Side-chain requirements of a minibinder against a Deinococci acyl-CoA thioesterase

A threonine with its backbone free to pair with an incoming strand marked the binding site on this acyl-CoA thioesterase from Deinococci. A 66-residue minibinder was modelled against it. All structures and binding outcomes described here were computed predictions, and none was measured experimentally.

Target sequence: MTNGTARESQWVVSVQTAFPNMANPLGTLFGGHVMQLMDVGASIAAQRFCRQAVVTASTEPIDFRNPIHVGEIIELKCRVAWTGRTSMIVRCEVHGENPLTGERRLCTIGHLNFVAIGPDGRPTPVPALSVSTEMERHHWETGARVREDSERRRDRKVDEPTSGS

Starting binder sequence: DDYGDFSPEAYRAVRKAMKYQKENGLENAQLMSVIPVREIPDRYRVSLLVPFGPYDARWVVFYVDL

Initially, binder Met32 and Val34 paired with the backbone of that threonine, target Thr56. In the binder's N-terminal loop, Asp5 hydrogen-bonded to target Arg85, Thr86 and Ser87, while the first helix lay along the target loop from Asp120 to Pro123. Each step mutated the best binder so far, the incumbent, and was compared with it.

1. Asp2Ser+Tyr11His ranked far below the starting design. Binder Asp2 had formed a salt bridge with target Arg122, and binder Tyr11 had rested on target Pro123. The variant could not be placed reliably, and either the lost charge or the smaller, more polar ring might have been responsible.

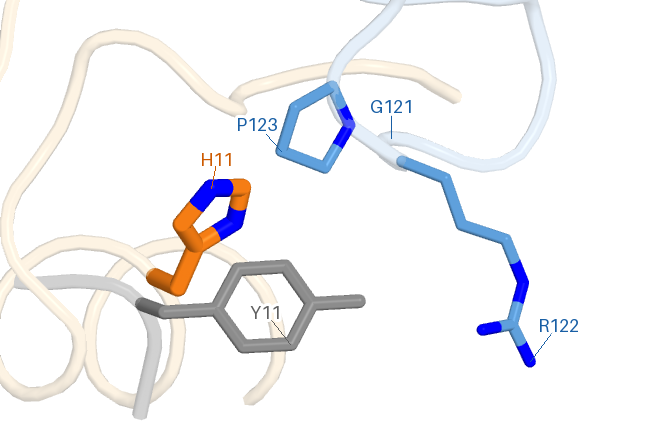
Tyr11His overlaid on the earlier pose, with the old side chain gray, the new one orange and target Gly121, Arg122 and Pro123 blue. Here and below, any dashes link polar atoms that lie close in one sampled model; the text counts only contacts that most of the models share.

2. Tyr3Arg+Gln30Met scored about level with the incumbent, which was retained. Before and after, binder position 3 only grazed target Pro123, as position 30 did target Gln47. Such marginal contacts probably explained the tolerance of quite different chemistry.

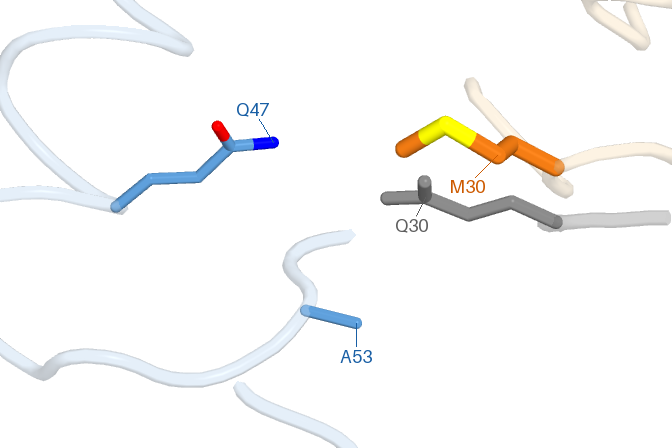
Gln30Met beside target Gln47 and Ala53.

3. Asp2Gln+Val34Arg scored far below the incumbent and gave no dependable binding geometry. It removed the charge that had paired with target Arg122 and put a long cation where the binder's strand had met target Val55. Arginine plausibly suited that nonpolar spot poorly, although its effect was not isolated.

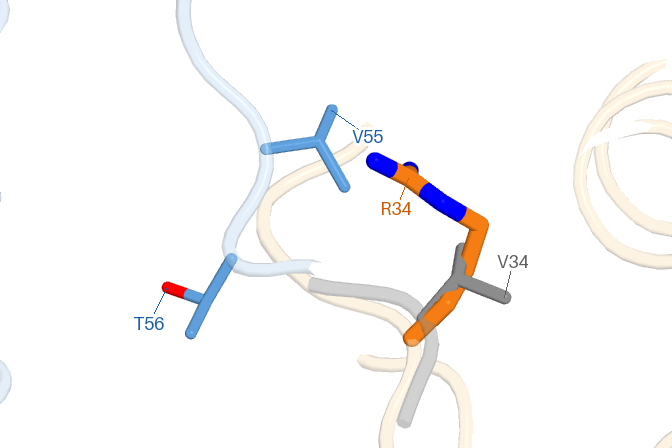
Val34Arg superimposed on the earlier pose, near target Val55 and Thr56.

4. Asp5Thr+Arg15Lys was expected to be a much weaker binder. Binder Asp5 had engaged both backbone and side chains across target Arg85 to Ser87, while Arg15, on the binder's helix, had hydrogen-bonded to the backbone of target Asp120. The replacements may have failed to sustain these bonds, but the resulting complex was too uncertain to tell.

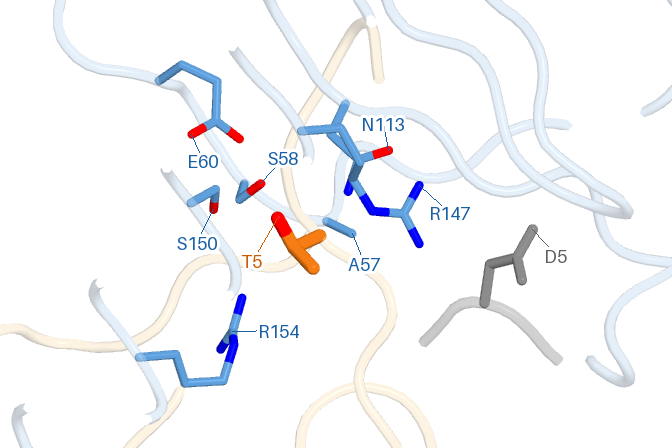
Asp5Thr laid onto the earlier pose, with target residues including Ala57, Asn113 and Arg147.

5. Phe62Tyr sharply decreased predicted affinity and left the binder's placement uncertain. This residue in the binder's third strand had made no consistent target contact, so the interface did not explain the result. The added hydroxyl may have disturbed the binder's own packing.

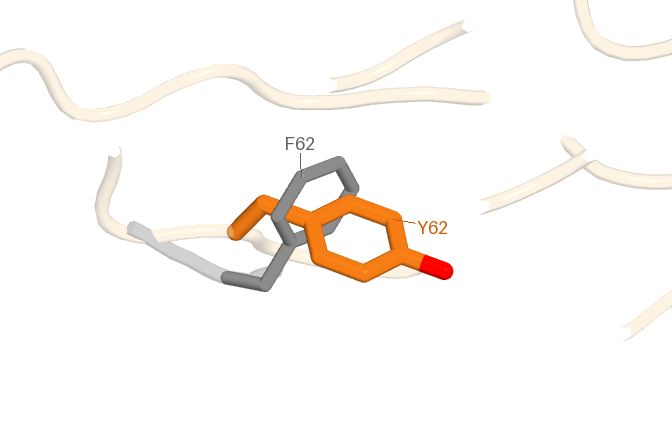
Phe62Tyr overlaid on the earlier pose, with no target residue near enough to draw.

6. Val34Ile ranked higher and became the incumbent. Like valine, isoleucine lay against target Val55 and paired with the backbone of target Thr56, while neighboring binder Ile35 gained contact with target Ala57 and Ser58. A larger side chain that kept the β-branching favored in strands may have seated this segment better.

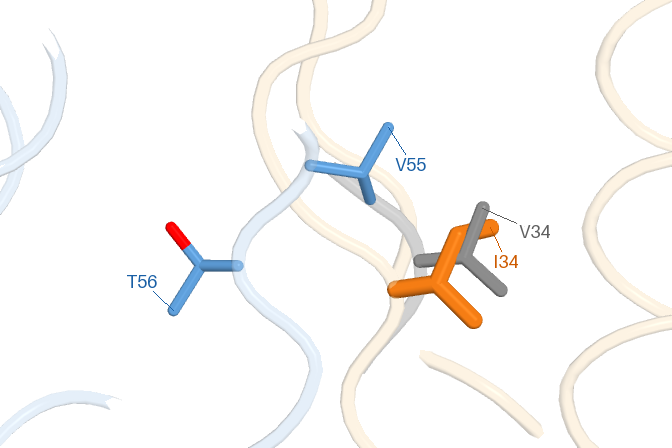
Val34Ile beside target Val55 and Thr56.

7. Gly4Ile+Val14Asn scored far below the new incumbent, with no credible bound arrangement. Binder Gly4 had skimmed target Arg85, Thr86 and Pro123, and binder Val14 had lightly touched target Gly121. Either a bulkier, stiffer loop or a polar group on the helix face could have caused the decline.

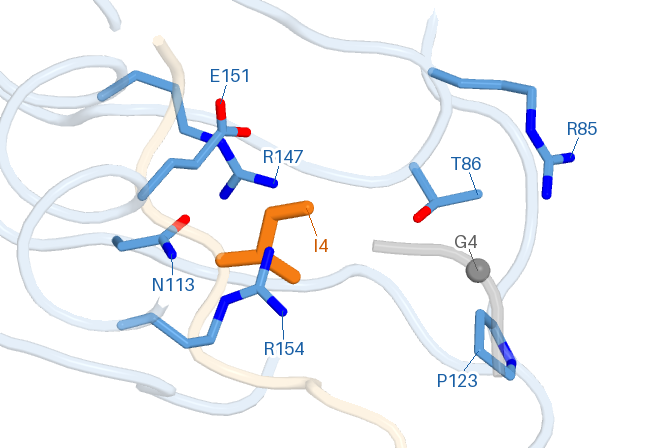
Gly4Ile superimposed on the earlier pose, with target residues including Arg85, Thr86 and Pro123.

8. Tyr11Ser decreased predicted affinity. The tyrosine had reached from the binder's helix onto target Arg122 and Pro123, whereas serine scarcely reached that loop. Binder Asp5 and Arg15 also lost hydrogen bonds to the target backbone. New salt bridges to target Arg85 and Arg147 apparently did not compensate for the missing ring.

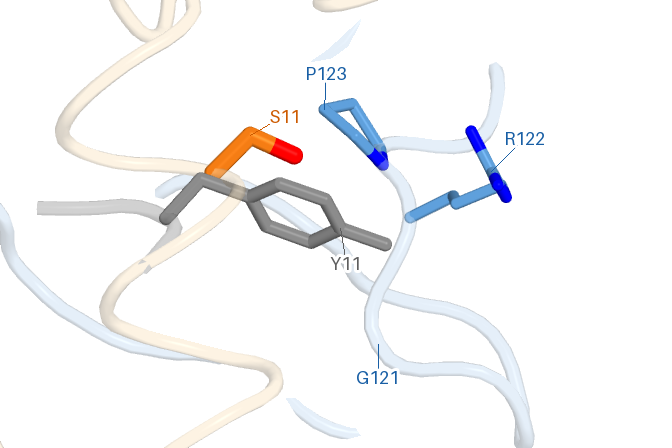
Tyr11Ser near target Gly121, Arg122 and Pro123.

9. Ala10Phe+Gln30Arg greatly increased predicted affinity, and both mutations were carried forward. Binder Ala10 had lacked a steady partner, but phenylalanine extended from the helix onto target Ala57 and Val115. On the binder's strand, Arg30 replaced a glancing contact with hydrogen bonds to target Ser43 and Gln47. Binder Phe6 exchanged target Ile117 and Pro123 for Asn113, and binder Tyr11 gained a hydrogen bond to target Thr86. Nonpolar burial and longer polar reach were both plausible benefits, but neither mutation was tested alone.

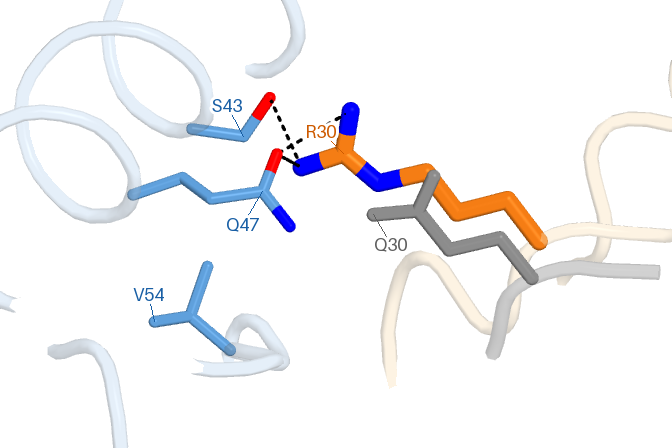
Gln30Arg with target Ser43, Gln47 and Val54.

10. Tyr3Met+Gly4Trp ranked far lower than this incumbent. Binder position 3 traded a backbone hydrogen bond to target Arg85 for packing, and tryptophan settled against target Thr86 and Pro123. Binder Tyr11 lost its bond to target Thr86. Together with step 7, this suggested that position 4 disfavored bulk, though both steps carried a second mutation.

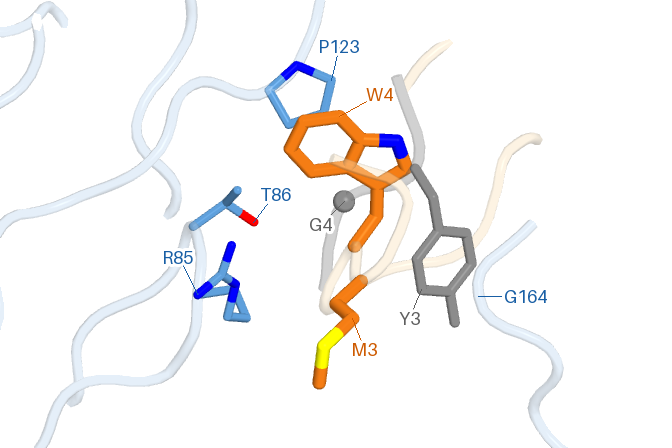
Tyr3Met+Gly4Trp with target residues including Arg85, Thr86 and Pro123.

11. Val14Ser+Ser33Ala scored below the incumbent. Binder Ser14 gained a hydrogen bond to the backbone of target Gly121 but lost valine's contact with target Ile117. Binder position 33 still lay against target Thr56, so reduced hydrophobic packing at position 14 may have contributed, though neither mutation was isolated.

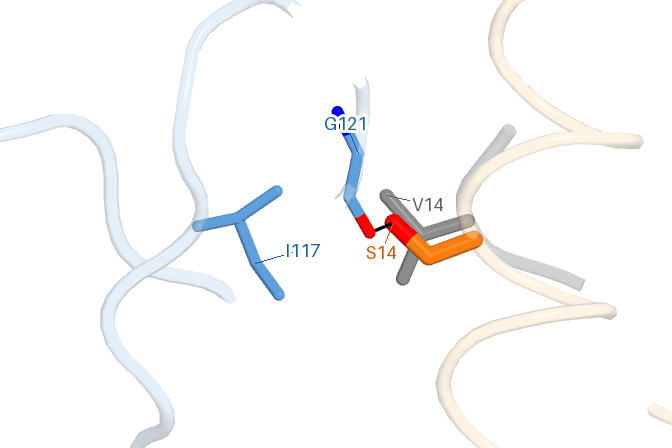
Val14Ser beside target Ile117 and Gly121.

12. Phe6Leu+Leu31Ala left predicted affinity essentially unchanged and was not adopted. Binder Leu6 kept target Val115 but gave up Ala57 and Asn113, while binder Ala31 no longer reached target Val55. Binder Met32 and Ile34 now covered that valine, perhaps compensating. Binder Arg30 lost its hydrogen bonds to the target, suggesting that they were not indispensable.

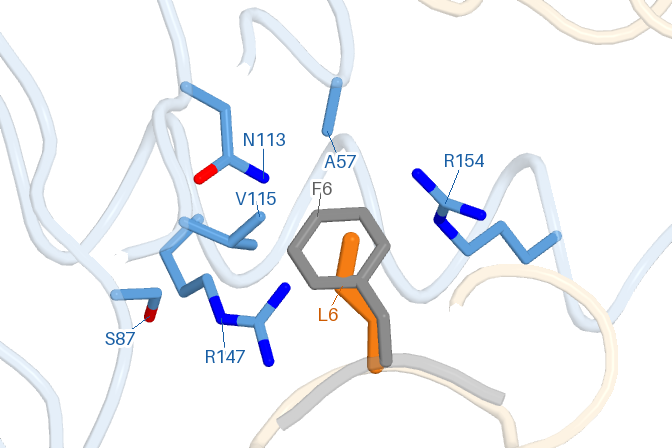
Phe6Leu among target residues including Ala57, Asn113 and Val115.

13. Tyr11Lys+Ile34Leu was expected to bind far more weakly, and no trustworthy complex emerged. Binder Tyr11 had bonded to target Thr86 while lying across target Val115 and Pro123, a double role that lysine was unlikely to fill. Leucine also removed β-branching where the binder paired with target Thr56, and may have contributed.

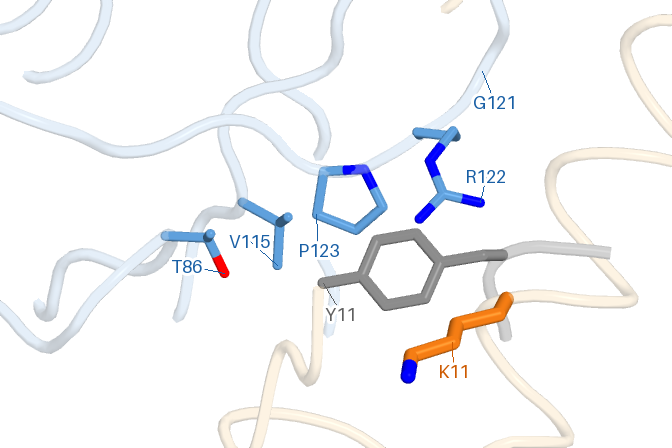
Tyr11Lys laid onto the earlier pose, with target residues including Thr86, Val115 and Pro123.

14. Asp5Glu ranked far below the incumbent. Glutamate still bonded to the backbone of target Arg85 to Ser87 and formed a salt bridge with target Arg147. However, it lost aspartate's packing and side-chain hydrogen bond with target Thr86, and binder Tyr11 lost its bond there too. With charge conserved, the extra methylene probably spoiled a close geometric fit.

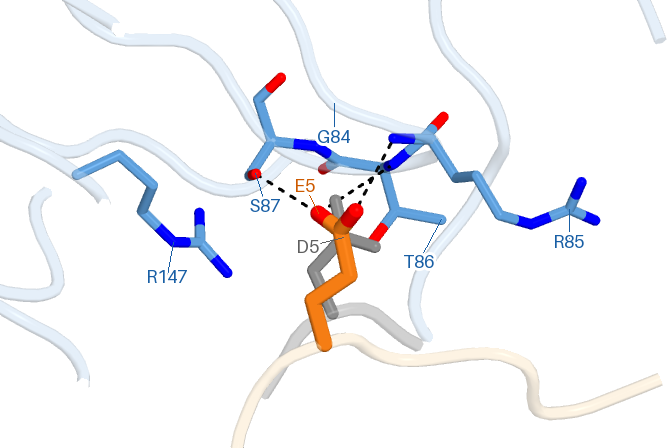
Asp5Glu with target Gly84, Arg85, Thr86, Ser87 and Arg147.

15. Met18Asn lowered predicted affinity. Methionine had stretched from the binder's helix across target Asp120 and Gly121, whereas asparagine only brushed the glycine. Although this target loop was polar, it seemed better served by a long, flexible nonpolar side chain than by a short amide.

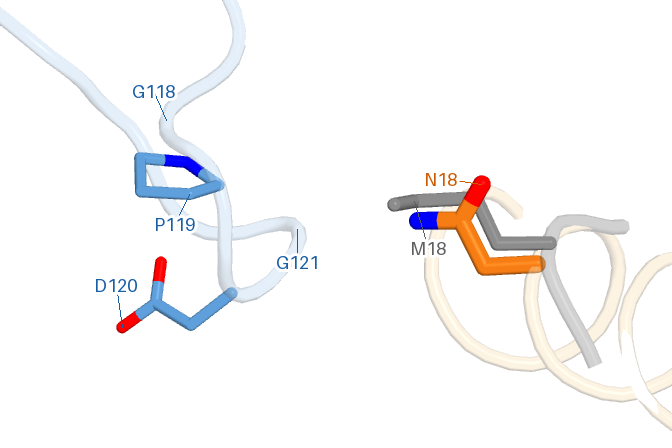
Met18Asn beside the target segment from Gly118 to Gly121.

16. Tyr11Arg scored far below the incumbent, leaving the binding mode unresolved. Arginine could donate hydrogen bonds, but it brought a charge where the ring had covered target Val115 and Pro123. The result agreed with the histidine, serine and lysine variants in suggesting that tyrosine's large, neutral ring suited this site.

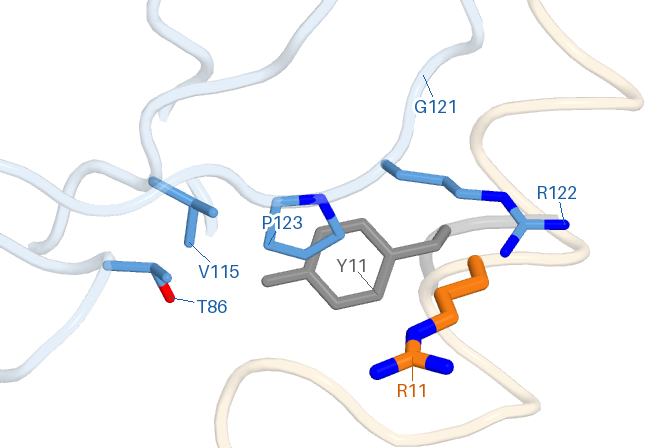
Tyr11Arg overlaid on the earlier pose, with target residues including Thr86, Val115 and Pro123.

17. Val14Leu ranked lower than the incumbent. Leucine preserved the contacts with target Ile117 and Gly121, and binder Asp2 gained a salt bridge to target Arg122. Yet binder Tyr11 lost its hold on target Thr86 and Val115, and binder Arg15 left target Gly121. The larger side chain may have shifted the helix.

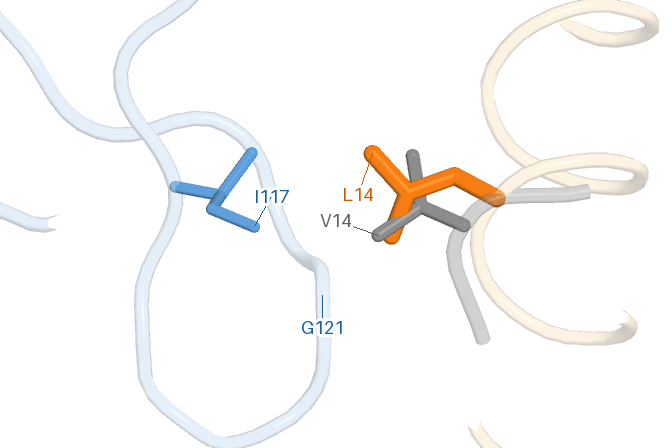
Val14Leu near target Ile117 and Gly121.

The best design overall came from step 9 and carried Ala10Phe+Gln30Arg+Val34Ile. It ranked far above the starting design, and its interface was predicted with confidence.

Final binder sequence: DDYGDFSPEFYRAVRKAMKYQKENGLENARLMSIIPVREIPDRYRVSLLVPFGPYDARWVVFYVDL

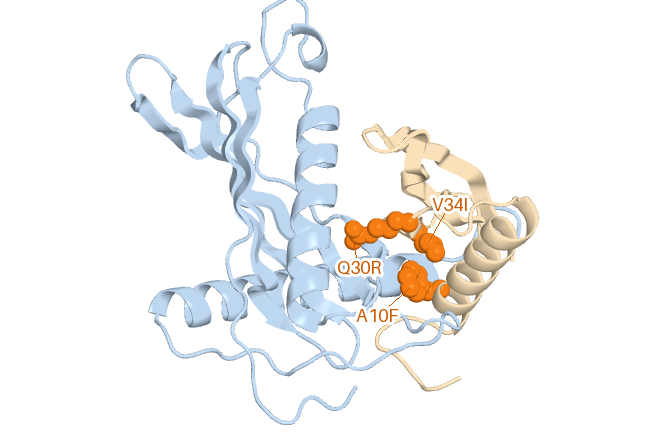
The whole final complex, with the target pale blue, the binder pale orange and the side chains changed by Ala10Phe+Gln30Arg+Val34Ile as orange spheres.

The predictions favored a binder that paired a strand with target Thr56, with isoleucine preferred to valine at binder position 34. They also favored the short carboxylate of binder Asp5 against target Gly84 to Ser87, and binder Tyr11 linking target Thr86 to the nonpolar surface of Val115 and Pro123. Along the binder's helix, compact Val14 and long Met18 suited the target loop from Ile117 to Gly121. An aromatic ring at binder position 10, over target Ala57 and Val115, was favored jointly with arginine at position 30, near target Ser43 and Gln47.

The models argued against lengthening binder Asp5, replacing Tyr11 with small or positively charged residues, enlarging Val14, putting a short polar residue at position 18, or adding a hydroxyl to Phe62. Less certainly, because the evidence came from paired mutations, they disfavored bulk at binder position 4, polarity at 14 and charge at 34.